Student: The target is a DUF433 domain-containing protein from Haloferacales: MGVVRDREHSDGAPTIEGTGIRVEDIASAYEHSGYSPDEITQLYPDLSLGDVHRALAYYYDHIDDFRTSSSEPASA

The starting antibody Fv, numbered sequentially along each chain, is: VH: QVQLVQSGAEVKKPGASVKVSCKAFGYTSTHDYSHWVRQAPGQGLEWVGWIYFSKGDTNYAQKFQGRVTMTRDTSISTAYMELSRLRSDDTAVYYCARGGDFGMSPLVPAYWGQGTMVTVSS VL: DIQMTQSPSSVSASVGDRVTIACRASQSIKHRLNWYQQRPGKAPQLLIYAADILASGVPSRFSGSGSGTDFTLTINSLQPEDFATYYCQQESLLLFTFGGGTKLEIK

Co-folded model of the target and the binder:
Amino acid sequence: MGVVRDREHSDGAPTIEGTGIRVEDIASAYEHSGYSPDEITQLYPDLSLGDVHRALAYYYDHIDDFRTSSSEPASA
Amino acid sequence: QVQLVQSGAEVKKPGASVKVSCKAFGYTSTHDYSHWVRQAPGQGLEWVGWIYFSKGDTNYAQKFQGRVTMTRDTSISTAYMELSRLRSDDTAVYYCARGGDFGMSPLVPAYWGQGTMVTVSS
Amino acid sequence: DIQMTQSPSSVSASVGDRVTIACRASQSIKHRLNWYQQRPGKAPQLLIYAADILASGVPSRFSGSGSGTDFTLTINSLQPEDFATYYCQQESLLLFTFGGGTKLEIK
């Protein structure tokens, strides 16, 4: 499944299609908590290992979109 | 904006069961863990277990295995914990907690309910 | 299972002081450690996750550090509202363990 933006889910934040799981949450588990991609599939049983790797690839390919919003990371 | 509201205090006799509920308001994710944590009077926090809200998978602390059952109803955003064969040392405040969704793992218990006092006395 | 040892069990300090609370895991938990504040009669509140990331709305006088087995919570310039009990908690292996708590009293 790919990464999608849907304004009706997470206010258009990138998510794994069909799951609603945000790319940035997957990336935070990887970068900040030190979970491997395999361990992330245990955290999110709804995700395949392929989904996790697609999310991480998207995150790093679009890193400026995730890191330029440092003052207000969450808006409803 | 996120609020977890738990069911009211319970008084039980030894050998009975108790079922505590935890309803979420303002919470939009189902891909997170709902935790139960208890605190006996004057004591520290003790993890009881979690349920993965979307699929219903559970994991319980070994101490509670065989006596605790966690369930959920996704249509009303509510988690449940049932503890059976109660004894006096089960007297505690029982908290529910759910994962955050702002850049943290789904395991982190970021939002907490107000607690439910369960008193077990003869 | 992973054991969490928290020290000291209690501490008395004055407003304006710097206070440090320690937490030790029996084996490496990488950065998978959270800190909570619990005021008397209230539910716990998340302060810090992933060892050193402040939760939303937490004052900058709180900071966390450490990785592996040794972690610290530091409160710079202690305020009267910081009177509370503090807990560390690990989340490795999809299991959860709390430290025994540290009661911070304002003298």

Tutor: Every structure and every mutation's effect here comes from computational prediction, not measurement.

Student: What does heavy-chain His31→Lys + light-chain His31→Lys do?

Tutor: It ranks better and becomes the template for the next round. Heavy-chain His31 hydrogen-bonds to target Asp46 and the Thr19 backbone; lysine instead rests against Asp46, whose negative charge may suit it. Light-chain Lys31 settles against target His32, which gains hydrogen bonds from light-chain Asp52 and the Ala50 backbone. Either mutation could be responsible.

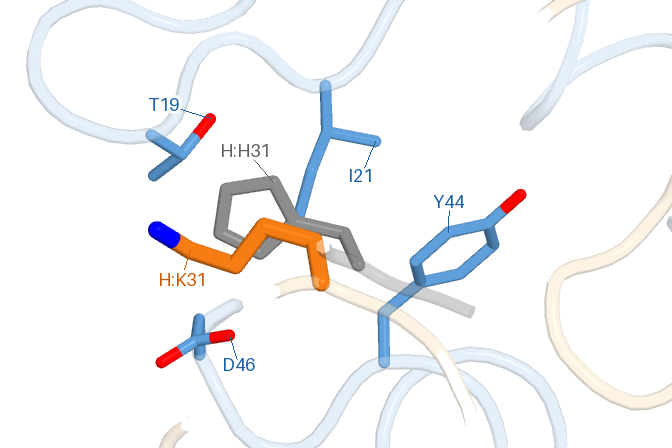
Heavy-chain His31→Lys, with the old side chain gray, the new one orange, and target Thr19, Ile21, Tyr44 and Asp46 blue. Throughout, dashed lines are the polar contacts of just the one model drawn; the description keeps to bonds found in a majority of the models.

Student: How about heavy-chain Leu107→Phe + Tyr111→Asn?

Tutor: The ranking is about the same, so the template stays. Heavy-chain Leu107 touches target Leu43, whereas phenylalanine finds no lasting contact, and position 111 has none with either residue. Light-chain Glu91 also loses a hydrogen bond to target Tyr35. These losses appear tolerable.

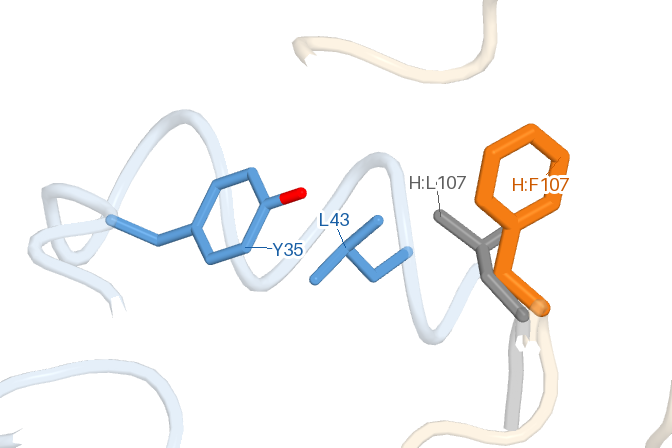
Heavy-chain Leu107→Phe, with target Tyr35 and Leu43.

Student: And heavy-chain Tyr33→Phe + Tyr52→Arg?

Tutor: Predicted affinity decreases. Without its hydroxyl, heavy-chain residue 33 cannot hydrogen-bond to the backbone of target Gln42 and Leu43. Arginine at 52 still lies against target Pro45, but trades tyrosine's hydrogen bond to Asp46 for one to the Gln42 backbone. Either loss could matter.

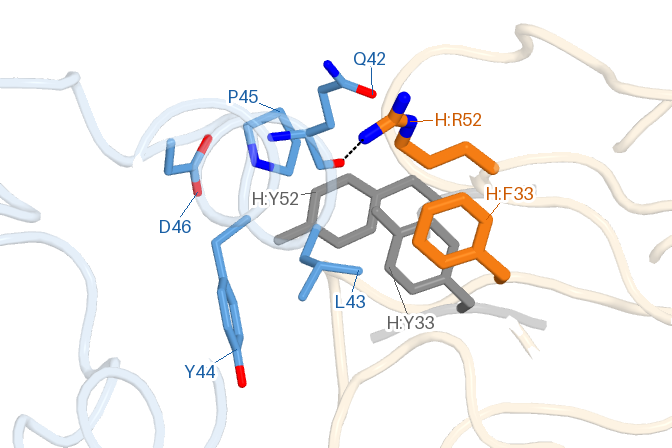
Heavy-chain Tyr33→Phe + Tyr52→Arg, with the target stretch from Gln42 to Asp46.

Student: What happens with heavy-chain Gly103→Phe + light-chain Ile53→Asn?

Tutor: It scores below the template. Phenylalanine adds bulk but, like glycine, only grazes target Arg22 and Asp25. Asparagine gives up isoleucine's packing against target His32, and light-chain Lys31, Ala50 and Asp52 lose contacts there too. Loosening that cluster is a plausible cause.

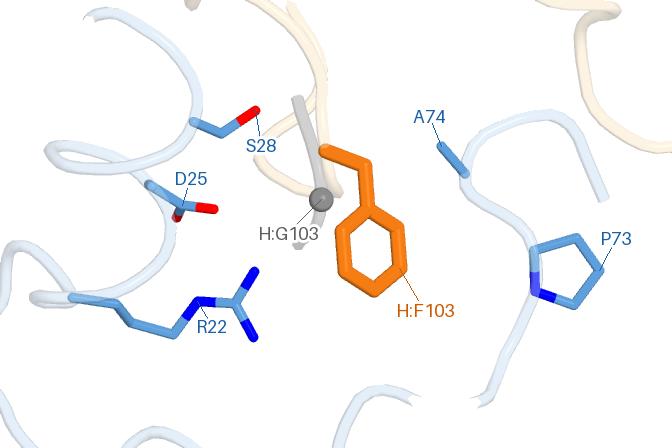
Heavy-chain Gly103→Phe, with target Arg22, Asp25 and Ser28.

Student: Where does heavy-chain Tyr33→Glu + Met104→Arg land?

Tutor: It ranks lower. Glutamate loses tyrosine's hydrogen bonds to the target backbone and scarcely reaches Leu43. Arginine, like methionine, only skims target Asp25, forming no salt bridge. Two new charges without partners may be costly, although their effects cannot be separated.

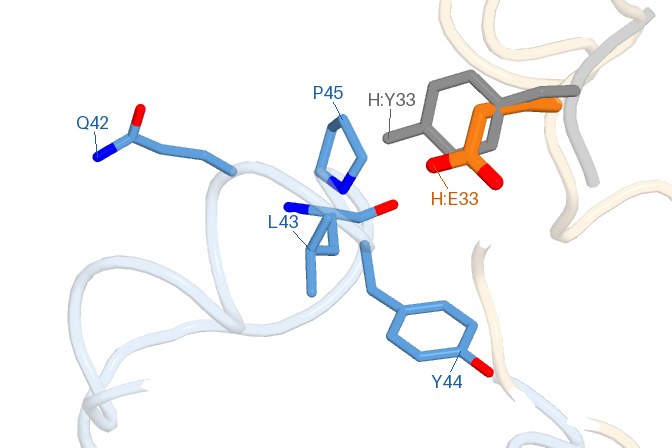
Heavy-chain Tyr33→Glu, with target Gln42, Leu43, Tyr44 and Pro45.

Student: What about heavy-chain Met104→Leu + light-chain Ile53→Lys?

Tutor: This pair ranks worse. Leucine gains packing against target Ser28, lysine keeps isoleucine's contact with target His32, and light-chain Leu93 now meets target Glu39. The contacts do not explain the decline.

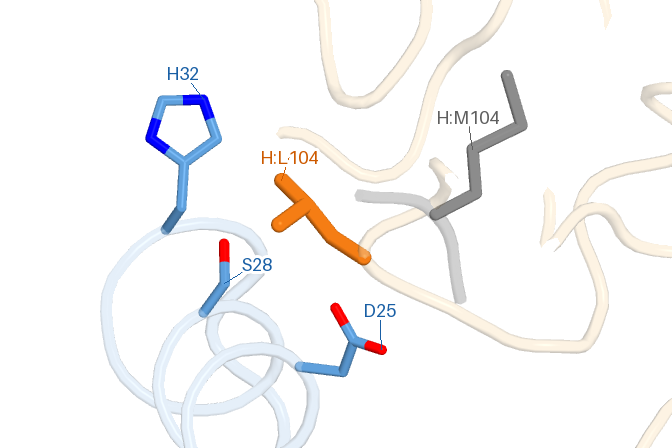
Heavy-chain Met104→Leu, with target Asp25, Ser28 and His32.

Student: How does heavy-chain Tyr33→Thr + light-chain Glu91→Gln fare?

Tutor: It is roughly level with the template, which is kept. Threonine loses tyrosine's contacts with target Gln42 and Leu43, and glutamine bonds to target Tyr35 through its backbone, where glutamate uses its side chain. The antibody shifts, bringing heavy-chain Tyr52 and Leu107 against target Tyr44, and heavy-chain Asp57 against target Pro45. That may compensate, and heavy-chain Tyr33 is evidently replaceable in this combination.

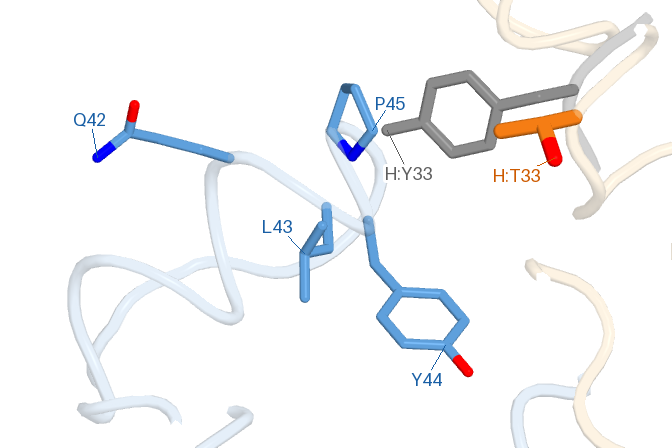
Heavy-chain Tyr33→Thr, with target Gln42, Leu43, Tyr44 and Pro45.

Student: What comes of heavy-chain Tyr52→Arg + Asp101→Asn + Ser105→Asp + light-chain Leu94→Gly?

Tutor: Predicted affinity decreases. Arginine again lacks tyrosine's hydrogen bond to target Asp46, and glycine removes leucine's packing against target Gln42 and Leu43. The antibody repositions, with heavy-chain Asp105 gaining a hydrogen bond to target Ser33 and heavy-chain residue 101 remaining peripheral. Both rounds with heavy-chain Arg52 rank lower, which casts suspicion on it without isolating it.

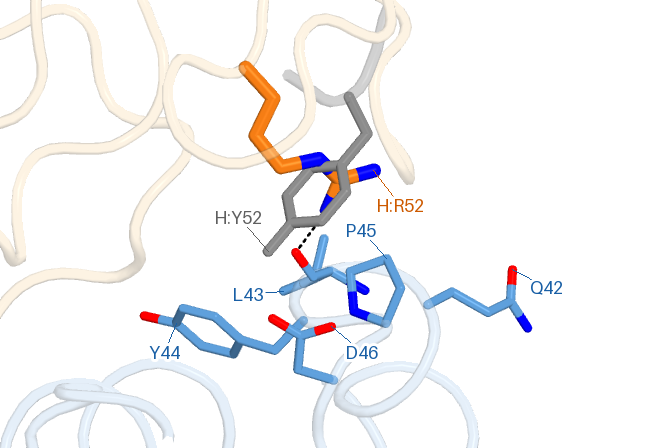
Heavy-chain Tyr52→Arg, with target Leu43, Pro45 and Asp46.

Student: And light-chain Lys30→Thr + Arg32→Asn?

Tutor: That ranks far worse. Light-chain Arg32 forms a salt bridge with target Glu39 and lies against Tyr35; the shorter, neutral asparagine does neither. Both new residues bond to the backbone of target Ser33, but the bonds to Gly34 disappear. Losing positive charge near target Glu39 is a likely contributor.

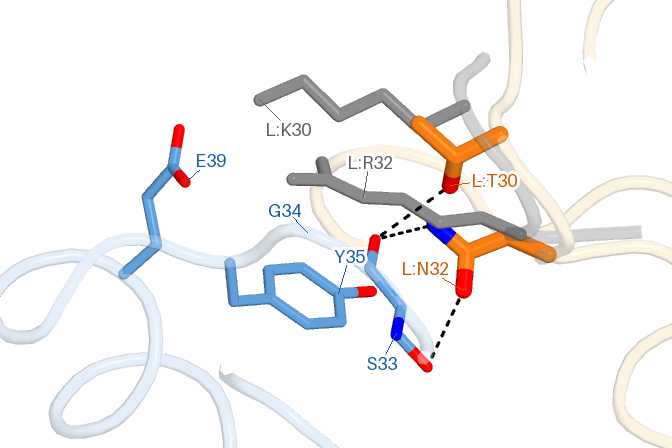
Light-chain Lys30→Thr + Arg32→Asn, with target Ser33, Gly34, Tyr35 and Glu39.

Student: What does heavy-chain Met104→His + light-chain Phe96→Leu give?

Tutor: It ranks higher, and both mutations enter the template. Histidine, like methionine, only brushes target Asp25 and Tyr44, while light-chain residue 96 has no persistent target contact either way. Heavy-chain Pro106 gains packing against target Leu43. The loops may settle differently, but the mutated residues' own contacts offer no explanation.

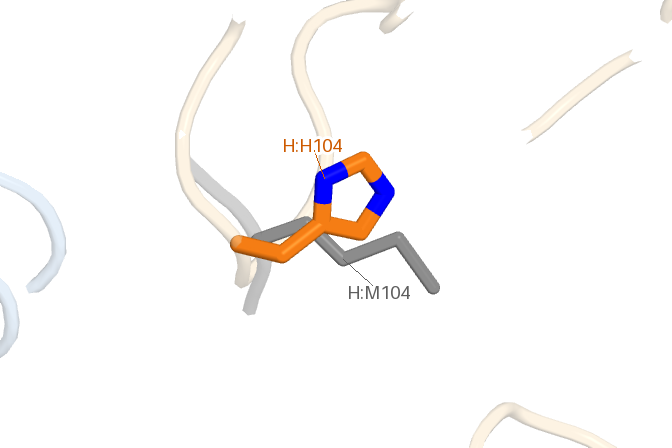
Heavy-chain Met104→His, with no target residue near enough to be drawn.

Student: How about heavy-chain Ser54→Thr + light-chain Lys31→Gly?

Tutor: It scores below the new template. Threonine retains a hydroxyl yet loses serine's hydrogen bond to target Asp46, perhaps because its methyl group changes the fit. Glycine has no side chain to replace lysine's against target His32. Each mutation removes a contact, so either may contribute.

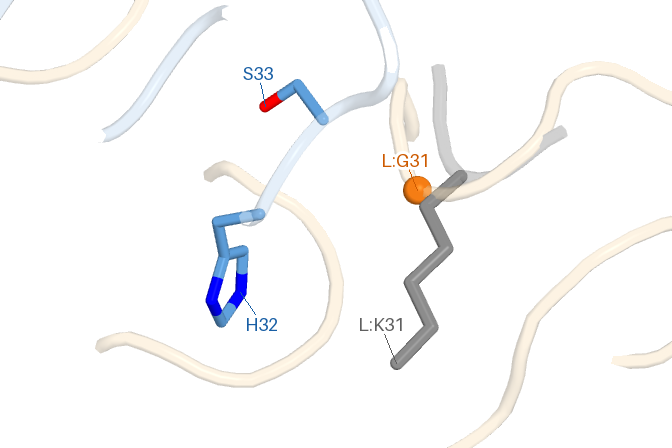
Light-chain Lys31→Gly, with target His32 and Ser33.

Student: What happens with heavy-chain Lys31→His + light-chain Ile53→Asn?

Tutor: The design ranks lower. Histidine keeps lysine's packing and restores hydrogen bonds to target Thr19 and Asp46. Asparagine, however, again comes with a loss of light-chain packing and hydrogen bonds around target His32. The repetition suggests that isoleucine's nonpolar bulk supports that patch.

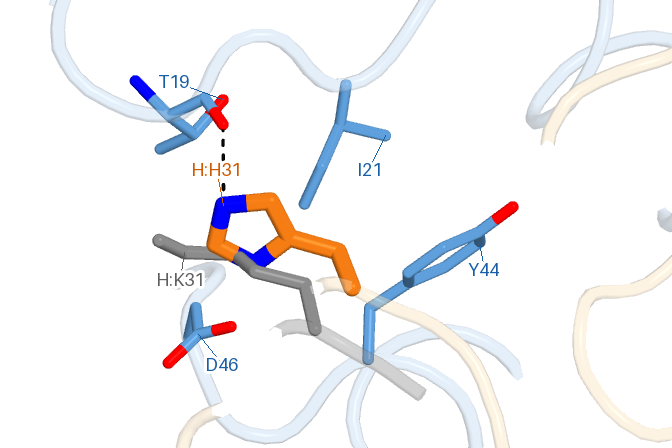
Heavy-chain Lys31→His, with target Thr19, Ile21, Tyr44 and Asp46.

Student: Where does light-chain Arg32→Phe + Ile53→Val land?

Tutor: Predicted affinity decreases sharply. Phenylalanine covers target Ser33, Gly34 and Tyr35, but cannot supply arginine's hydrogen bonds or its salt bridge to Glu39. The smaller valine loses touch with target His32. Light-chain Lys30 picks up a salt bridge to target Glu39 without rescuing the design, so where the charge sits may matter.

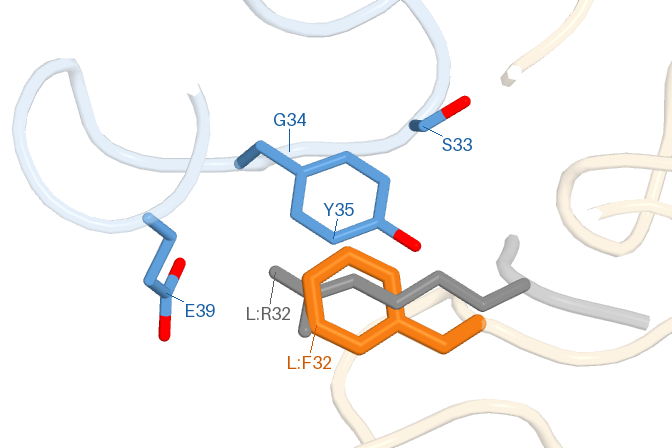
Light-chain Arg32→Phe, with target Ser33, Gly34, Tyr35 and Glu39.

Student: And heavy-chain Asp101→Gly + Phe102→Tyr + His104→Met + light-chain Arg32→Lys?

Tutor: This scores above the template and replaces it. Lysine gives up arginine's hydrogen bonds to the target backbone but preserves the Glu39 salt bridge and Tyr35 packing, supporting the idea that charge matters there. Heavy-chain Tyr102 nestles against target Ser10, Arg22 and Pro73, whereas phenylalanine makes only glancing contacts. Heavy-chain residues 101 and 104 stay marginal, and the heavy-chain Thr28 backbone gains a hydrogen bond to target His9. No single mutation can take the credit.

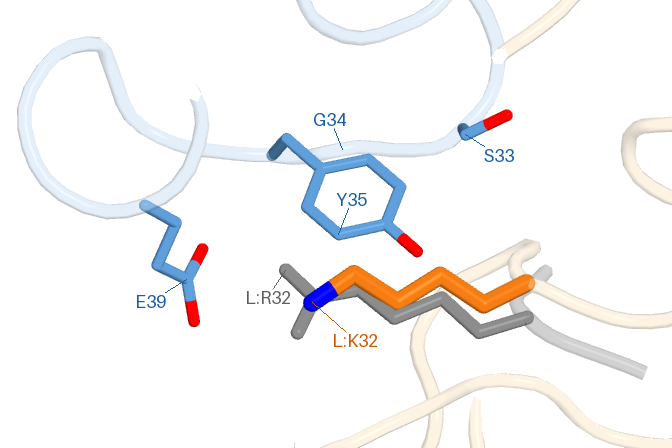
Light-chain Arg32→Lys, with target Ser33, Gly34, Tyr35 and Glu39.

Student: What about heavy-chain Thr28→Leu + light-chain Ala50→Asp?

Tutor: It ranks far lower. With leucine, the backbone bond to target His9 disappears, and heavy-chain Tyr102 loses target Ser10. Aspartate exchanges alanine's packing against target His32 for contact and a hydrogen bond with Ser33. Putting a charge in that small nonpolar position may be costly, though the heavy-chain losses could matter as much.

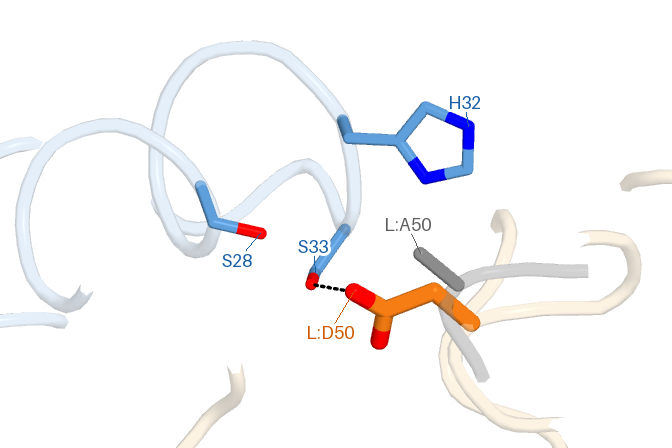
Light-chain Ala50→Asp, with target Ser28, His32 and Ser33.

Student: Which design is best overall?

Tutor: The template from round fourteen, which ranks far better than the start and has a confidently predicted interface. It carries heavy-chain His31→Lys + Asp101→Gly + Phe102→Tyr and light-chain His31→Lys + Arg32→Lys + Phe96→Leu, with heavy-chain position 104 back to methionine.

Its sequence is: VH: QVQLVQSGAEVKKPGASVKVSCKAFGYTSTKDYSHWVRQAPGQGLEWVGWIYFSKGDTNYAQKFQGRVTMTRDTSISTAYMELSRLRSDDTAVYYCARGGGYGMSPLVPAYWGQGTMVTVSS VL: DIQMTQSPSSVSASVGDRVTIACRASQSIKKKLNWYQQRPGKAPQLLIYAADILASGVPSRFSGSGSGTDFTLTINSLQPEDFATYYCQQESLLLLTFGGGTKLEIK

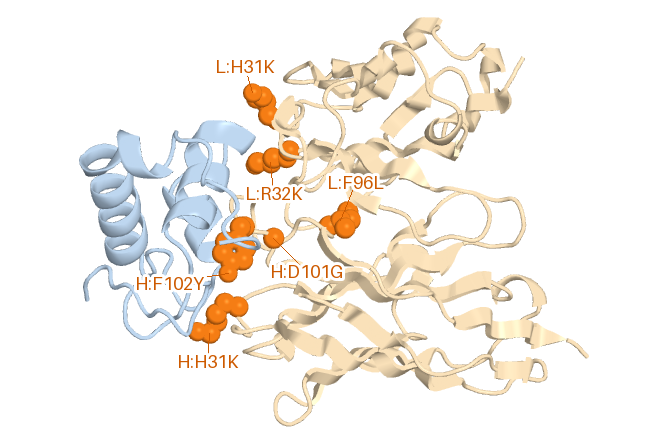
The whole final complex, with the target pale blue, the antibody pale orange, and side chains that differ from the start as orange spheres.

Student: So what does this target want from a binder?

Tutor: Because mutations always come in groups here, each preference is an inference. The predictions most clearly favor a long, positive side chain, lysine or arginine, at light-chain 32, pairing with target Glu39 and lying against Tyr35. Around target His32 to Gly34, they favor light-chain lysines at 30 and 31, a small alanine at 50 and isoleucine at 53.

Around target Pro45 and Asp46, they favor heavy-chain Lys31 for its charge and Tyr52 for its ring and hydroxyl. Target Leu43 is met by nonpolar heavy-chain Pro106 and Leu107 and light-chain Leu94, along with heavy-chain Tyr33, though heavy-chain 33 and 107 tolerate some change. Heavy-chain Tyr102 extends the interface to target Ser10, Arg22 and Pro73.

The predictions disfavor designs with asparagine or phenylalanine at light-chain 32, aspartate at light-chain 50, polar or smaller residues at light-chain 53, or arginine at heavy-chain 52. New contacts alone are no guarantee: the favored designs keep complementary partners for target Glu39 and Asp46 and close packing around target His32.